The target is dihydroorotate dehydrogenase. The site is a patch of helices and loops that mixes small nonpolar side chains with histidines and acidic residues, and a helical minibinder of 91 residues faces it.

Target sequence: MHATVYKIAPEALWRTAEAEGRFDGAPIDHADGFIHFSTREQAIETAKRHFAGQTGLLLIAVDAGQLGEKLVFEPSRGGALFPHLYGPMALSAVKWVKPLPLDDDGLHQFPDMEP

Starting binder, the first lead: SDYASEEEIAELRELMRQAVAAYVAGDRDRFERLKRKIAKEAKKSRGLLKAGKEFVKEAWKRQREEGDGNPEASNILTLLWVAFLAVRRDQ

Structure prediction before any mutation:
Amino acid sequence: MHATVYKIAPEALWRTAEAEGRFDGAPIDHADGFIHFSTREQAIETAKRHFAGQTGLLLIAVDAGQLGEKLVFEPSRGGALFPHLYGPMALSAVKWVKPLPLDDDGLHQFPDMEP
Amino acid sequence: SDYASEEEIAELRELMRQAVAAYVAGDRDRFERLKRKIAKEAKKSRGLLKAGKEFVKEAWKRQREEGDGNPEASNILTLLWVAFLAVRRDQ
């Protein structure tokens, strides 16, 4: 059971969400029809697979319970269950937002994360 | 009207391809000029705004499917997407 789910997003995109009062998703979320989230362990792999080498990223921790029934864990690539949100995300569901910088080896340095 | 001609859409898509190329080449001044021009074009009609957003979505899917993990491509697409979000707010 995952009480917290995570989104990796560029700062510019997140600032737009703050100005609008909700997060409607990244371009890929719009293309797929739902907001992609990750569990703690999935976020580390997502950074390696889709965000390698990128700077200016934020890690957004979100209370899964506050997202409600529209958050669905579904099979995705490789058969693992991934959290997909079928709707916009209210900013009130956000637990914290922290930088996700690159370390000296070019890998993203994750802060402490909740399971 | 909310429509954009096929010619207008093709011109917008070409500007977007040029913006991607400018960014990849490290030509920041040209990228910024093209981004502003793209935003100005998208303001002309809902059809052009929609076409610009579709370009970004198509490009992102292609990158994921091909496995190109190029960080410059992702950054470029995000910046263009944010520019289109700003246009929507002003309509």

Structures and outcomes alike come from computation, and none is measured in an experiment. Every swap is in the binder, and each candidate is built from the current lead and compared with it.

Problem: What follows from aspartate in place of Asn75 and lysine in place of Arg88, both in helix 4?

Solution: The pair is predicted to diminish binding. In the lead, Arg88 forms a salt bridge with target Glu20 and Asn75 grazes target Gln54. Lysine keeps the charge but may bridge less well, though the candidate has no reliable placement in which to check this.

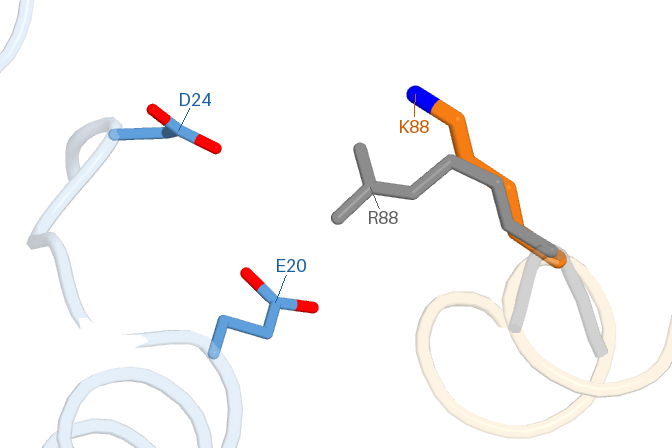
Lysine (orange) in place of Arg88 (gray), with target Glu20 and Asp24 (blue). Only one of the repeated predictions is pictured each time, with dashes for its possible hydrogen bonds; only those that persist from model to model count as bonds in the text.

Problem: How does the binder fare with glutamate in place of Trp60, tryptophan in place of Pro71 and isoleucine in place of Trp81?

Solution: Predicted binding is greatly diminished, and no clear binding mode remains. The lead's tryptophans, on helices 3 and 4, both press on target Pro27, while Pro71 meets target Gly53 and Gln54. Stripping the rings from around Pro27 is one plausible cause.

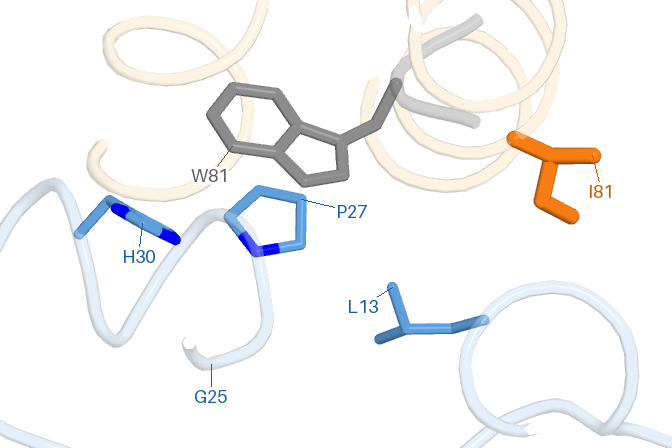
Isoleucine in place of Trp81, overlaid on the earlier pose, with target Leu13, Pro27 and His30.

Problem: What does isoleucine in place of Lys61, in helix 3, do?

Solution: Predicted binding hardly moves, so the lead stays. Both side chains rest on target Ala31, suggesting that this contact uses lysine's carbon chain more than its charge.

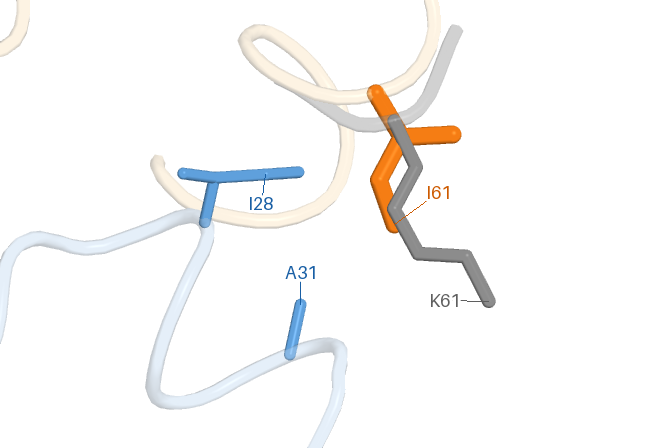
Isoleucine in place of Lys61, with target Ile28 and Ala31.

Problem: What about aspartate in place of Arg64, histidine in place of Asn75 and asparagine in place of Arg89?

Solution: These swaps are predicted to diminish binding sharply, leaving the binder's position uncertain. Arg64, in helix 3, lies against target Ile28 and His50 and pairs with target Asp32, which an aspartate would probably repel. The other two positions make only marginal contacts but may contribute.

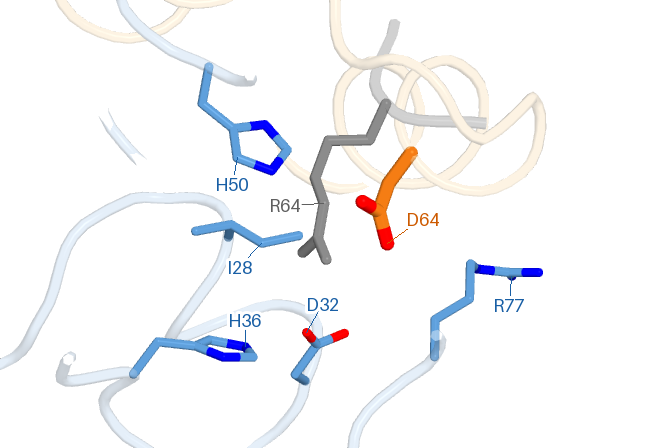
Aspartate in place of Arg64, with target Ile28, Asp32 and His50.

Problem: What if helix 4 carries phenylalanine in place of Leu85 and lysine in place of Arg89?

Solution: Binding is predicted to diminish greatly. Leu85 sits against target Thr16, and Arg89 skims target Thr16 and Glu20. A rigid ring may crowd this spot, but no dependable complex emerges to show it.

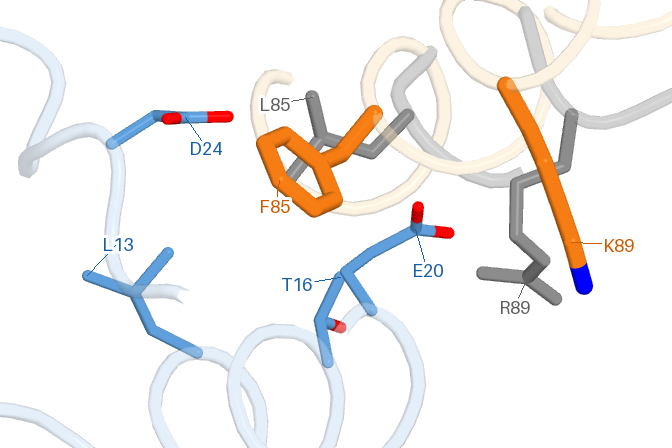
Phenylalanine in place of Leu85 and lysine in place of Arg89, with target Thr16 and Glu20.

Problem: What comes of arginine in place of Lys61 and tyrosine in place of both Arg88 and Arg89?

Solution: This candidate has much diminished predicted binding and no settled placement. Tyrosine cannot reproduce Arg88's salt bridge to target Glu20, so lost positive charge is a likely factor. The swap facing target Ala31 cannot be judged separately.

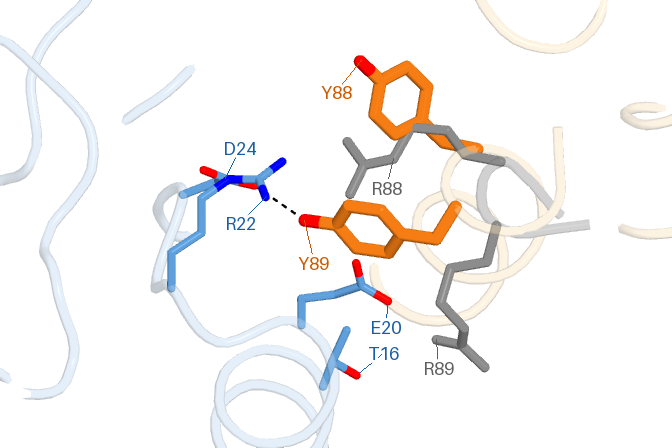
Tyrosines in place of Arg88 and Arg89, with target Glu20, Arg22 and Asp24.

Problem: What is the effect of leucine in place of Gly52, glutamate in place of Arg62 and aspartate in place of Glu66?

Solution: They are predicted to diminish binding, and the docking becomes uncertain. None of these positions, in helix 3 and the following loop, steadily touches the target in the lead, so contacts do not explain the result.

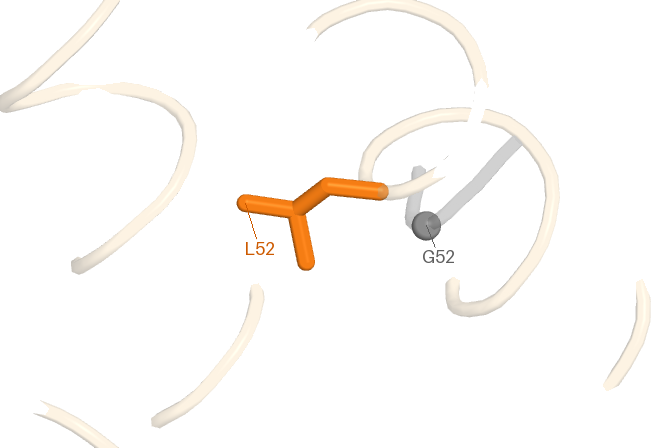
Leucine in place of Gly52, with no target residue near enough to draw.

Problem: How does phenylalanine in place of Trp60, in helix 3, fare?

Solution: It is predicted to boost binding greatly, and this candidate becomes the current lead. Phenylalanine covers target Pro27 and Ile28, as tryptophan does. Binder Val82 gains contact with target Thr16, while binder Ser74 loses its hydrogen bond to target Gln54. The smaller ring may let the helices seat better.

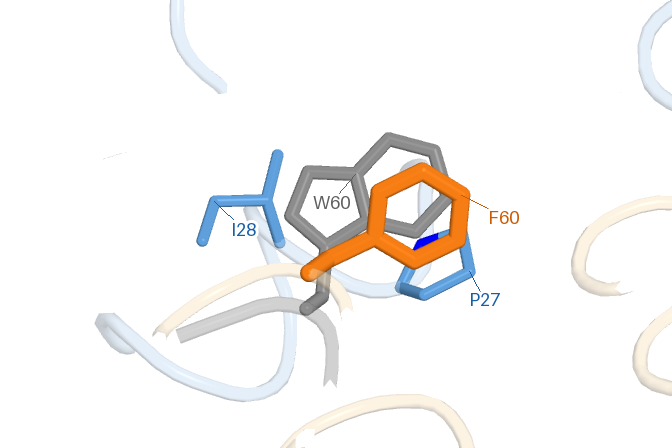
Phenylalanine in place of Trp60, with target Pro27 and Ile28.

Problem: What happens with alanine in place of Lys61, tyrosine in place of Ser74 and lysine in place of Asn75?

Solution: Computed binding diminishes steeply. Alanine gives up Lys61's contacts with target Ile28 and Ala31, while the new tyrosine and lysine only brush target Gln54. Binder Pro71 gains a backbone hydrogen bond to that glutamine and Val82 trades target Thr16 for Leu13, apparently without compensating.

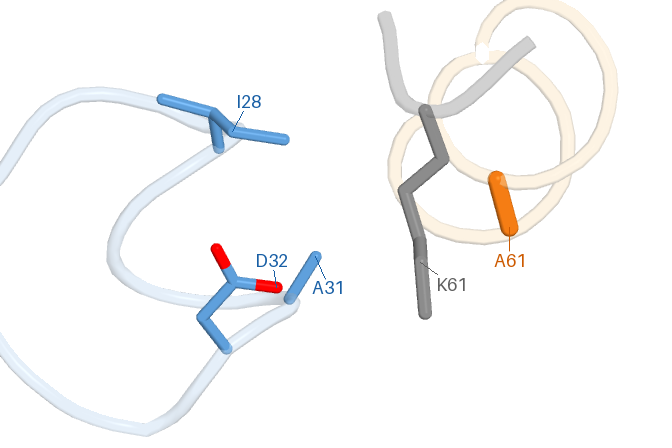
Alanine in place of Lys61, with target Ile28, Ala31 and Asp32.

Problem: What about tryptophan in place of Lys57, valine in place of Trp81 and serine in place of Val82?

Solution: The trio is predicted to diminish binding severely, with no trustworthy complex. In the lead, Lys57 and Trp81 both meet target Pro27 and His30, and Val82 meets target Ala12 and Thr16. Enlarging one side chain while shrinking two probably spoils the fit.

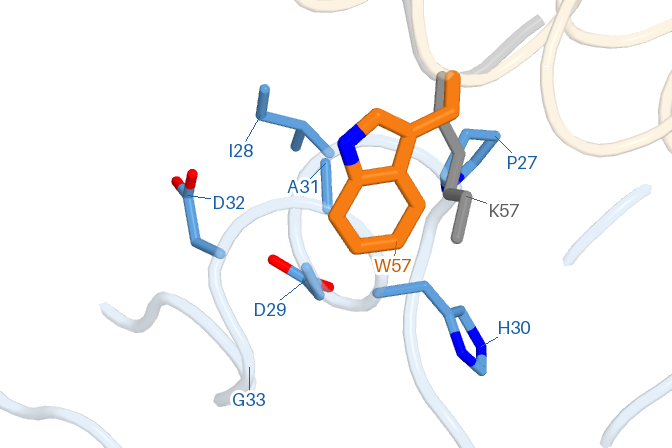
Tryptophan in place of Lys57, overlaid on the earlier pose, with target Pro27, His30 and Ala31.

Problem: What does glutamine in place of Trp81, in helix 4, do?

Solution: This swap alone is predicted to diminish binding greatly, and the binder finds no definite position. A smaller, polar amide presumably cannot replace the broad ring lying against target Pro27 and His30.

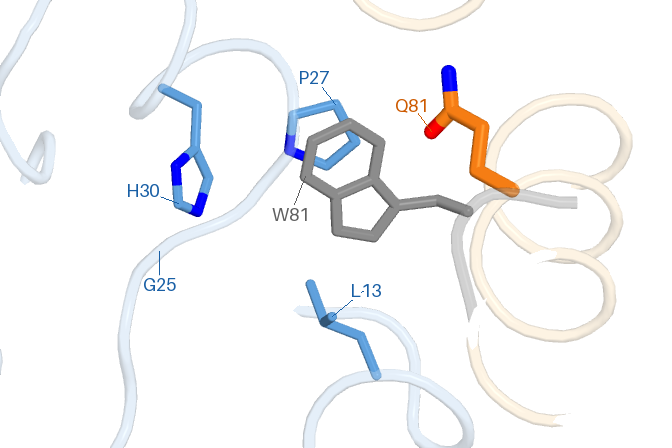
Glutamine in place of Trp81, overlaid on the earlier pose, with target Pro27 and His30.

Problem: What if helix 4 has aspartate in place of Ser74 and lysine in place of Arg88?

Solution: Predicted binding is strongly diminished. Position 74 shifts its light touch from target Gln54 to His50, and lysine loses arginine's slight contact with target Glu20 and Asp24. Binder Pro71 leaves target Gly53 for His50, Phe51 and Ala52, suggesting a less favorable seating.

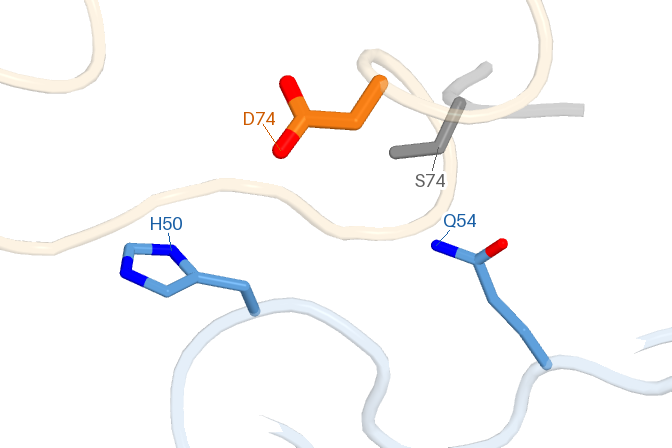
Aspartate in place of Ser74, with target His50 and Gln54.

Problem: How does tyrosine in place of Phe60 compare?

Solution: It is predicted to diminish binding sharply. The ring keeps target Pro27 but loses Ile28, and binder Val82 leaves target Thr16, although Ser74 regains its hydrogen bond to target Gln54. Taken with the tryptophan result, this suggests that the patch prefers a compact, wholly nonpolar ring.

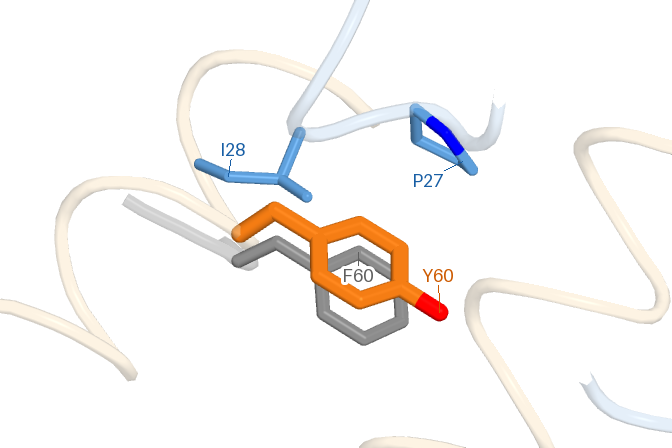
Tyrosine in place of Phe60, with target Pro27 and Ile28.

Problem: What follows from methionine in place of Lys57, in helix 3, and tyrosine in place of Gly69, in the adjoining loop?

Solution: Together they are predicted to boost binding, and both enter the current lead. Methionine keeps lysine's contacts with target Pro27, His30 and Ala31 without its charge. Where glycine makes no steady contact, tyrosine reaches target Arg49 and His50, hydrogen bonding to the latter. Either swap could supply the gain, which comes despite a lost salt bridge between binder Arg89 and target Glu20.

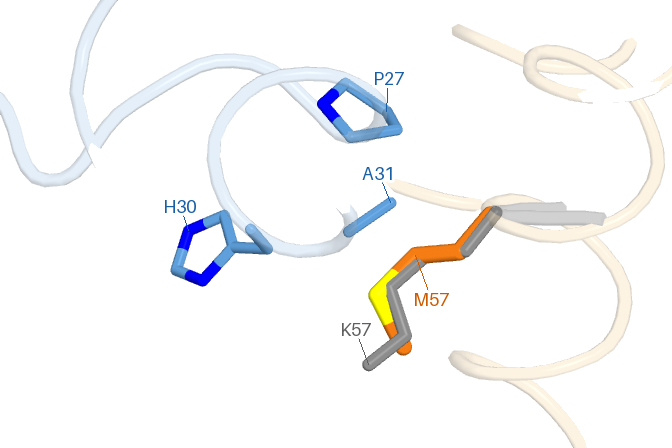
Methionine in place of Lys57, with target Pro27, His30 and Ala31.

Problem: What comes of leucine in place of Tyr69, tyrosine in place of Pro71 and histidine in place of Leu85?

Solution: Modelled binding diminishes greatly. Leucine only grazes target His50 and cannot keep the hydrogen bond, while position 71 still meets target Gly53 and Gln54. Histidine exchanges contact with target Thr16 for a hydrogen bond to Glu20, and binder Val82 also loses Thr16. The lost packing probably outweighs the new bond.

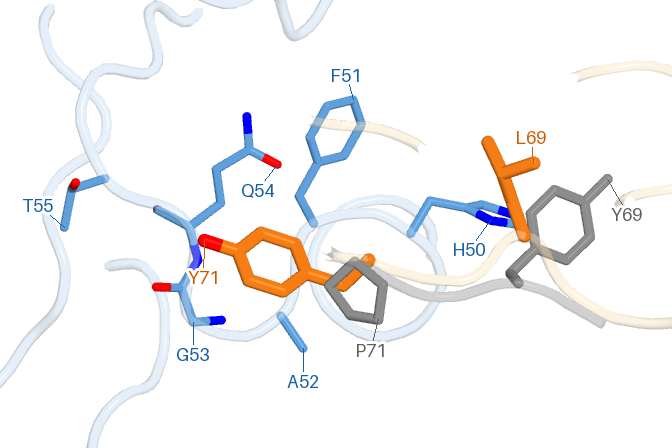
Tyrosine in place of Pro71 and leucine in place of Tyr69, with the old binder overlaid on the new pose beside target His50, Gly53 and Gln54.

Problem: What about tyrosine in place of Val56, leucine in place of Lys61 and glutamine in place of Tyr69?

Solution: The combination is predicted to diminish binding heavily, and its placement is unresolved. Tyrosine may be too bulky where Val56 meets target Pro27, and glutamine lacks the ring that lies on target Arg49 and His50. Leucine's effect beside target Ile28 and Ala31 is not isolated.

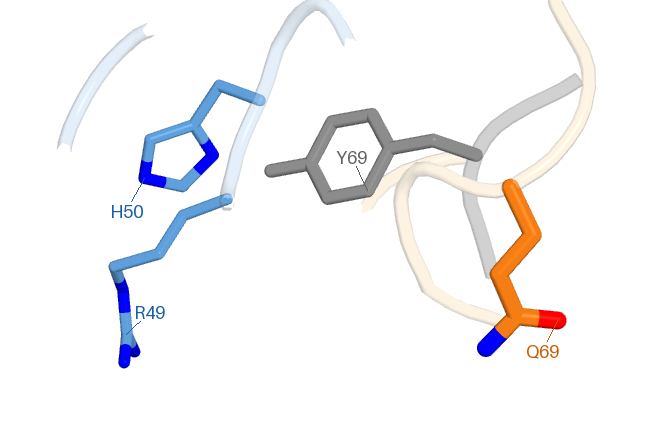
Glutamine in place of Tyr69, with target Arg49 and His50.

Problem: What happens with valine in place of Met57, histidine in place of Trp81 and methionine in place of Val82?

Solution: Expected binding is much diminished, with no convincing arrangement of the partners. Valine and histidine offer less surface to target Pro27 and His30, while methionine may crowd target Ala12 and Thr16.

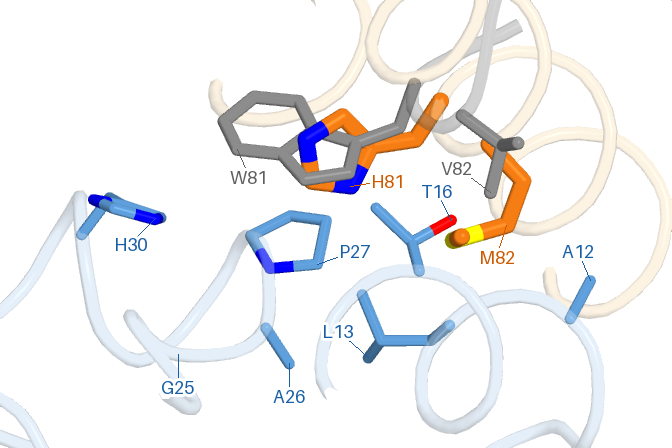
Histidine in place of Trp81 and methionine in place of Val82, with target Ala12, Thr16, Pro27 and His30.

Problem: What if helix 4 takes glutamine in place of Asn75 and alanine in place of both Ile76 and Asp90?

Solution: The set is predicted to boost binding and is carried into the current lead. Glutamine just reaches target Thr55, and neither alanine makes a steady contact. Binder Tyr69 gains target Phe51 and Ala52, moving a hydrogen bond from target His50 to the Ala52 backbone, while Lys61 loses target Ile28. The benefit may be indirect, and no single swap can be credited.

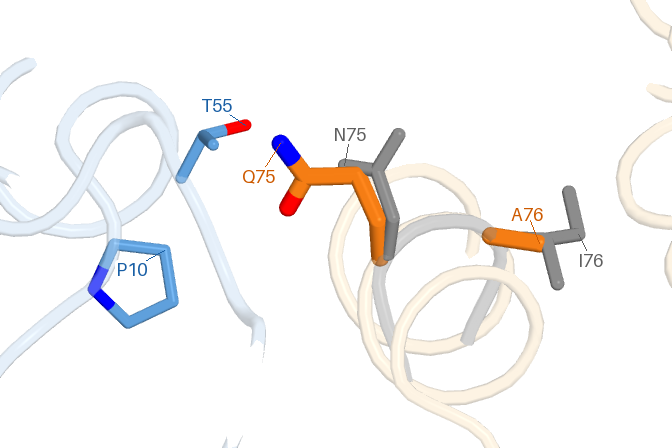
Glutamine in place of Asn75 and alanine in place of Ile76, with target Pro10 and Thr55.

Problem: What is the effect of glutamate in place of Arg62 and aspartate in place of both Glu65 and Asn70?

Solution: Predicted binding is essentially unchanged, so the lead stands. These helix 3 and loop positions have no steady target contact before or after. Binder Tyr69 returns to target Arg49 and its His50 hydrogen bond, suggesting that it has two comparable arrangements.

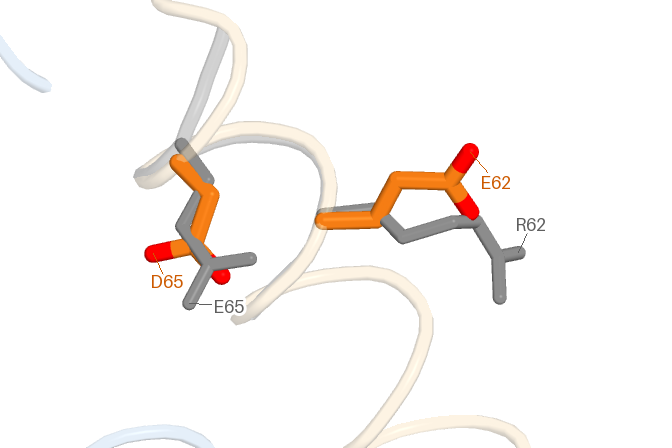
Aspartate in place of Glu65 and glutamate in place of Arg62, with no target residue near enough to draw.

The best design overall carries Met57, Phe60, Tyr69, Gln75, Ala76 and Ala90. Its interface is modelled with confidence, and its swaps together are predicted to boost binding greatly over the start.

Final sequence: SDYASEEEIAELRELMRQAVAAYVAGDRDRFERLKRKIAKEAKKSRGLLKAGKEFVMEAFKRQREEGDYNPEASQALTLLWVAFLAVRRAQ

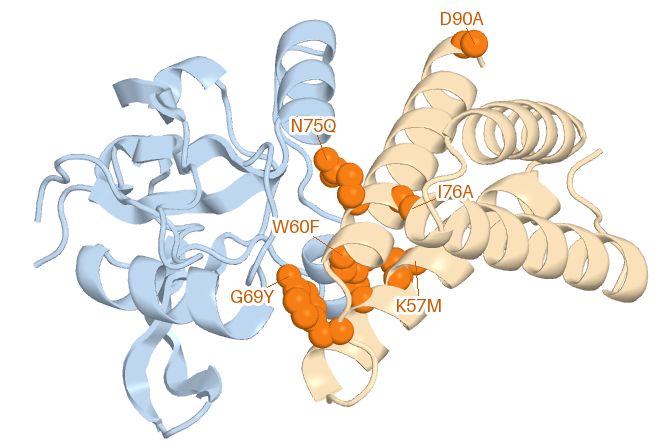
The final complex, with the target pale blue, the binder pale orange and side chains that differ from the start as orange spheres.

The predictions favor a nonpolar cluster around target Pro27, Ile28 and His30, built from binder Val56, Met57, Phe60 and Trp81. Single swaps give the firmest guidance: phenylalanine over tryptophan or tyrosine at 60, and tryptophan over glutamine at 81. At 61, either lysine or isoleucine serves against target Ala31.

Around this core, the evidence comes from combined swaps and modelled contacts. It favors Tyr69 and Pro71 against the target stretch from His50 to Gln54, and modest side chains (Thr78, Val82 and Leu85) along target Pro10, Ala12 and Thr16. It also favors arginine at 64 for target Asp32, and at 88 and 89 near target Glu20. The predictions argue against shrinking Trp81, adding a polar group at 60, enlarging Val56, Val82 or Leu85, and removing positive charge opposite the target's acidic residues.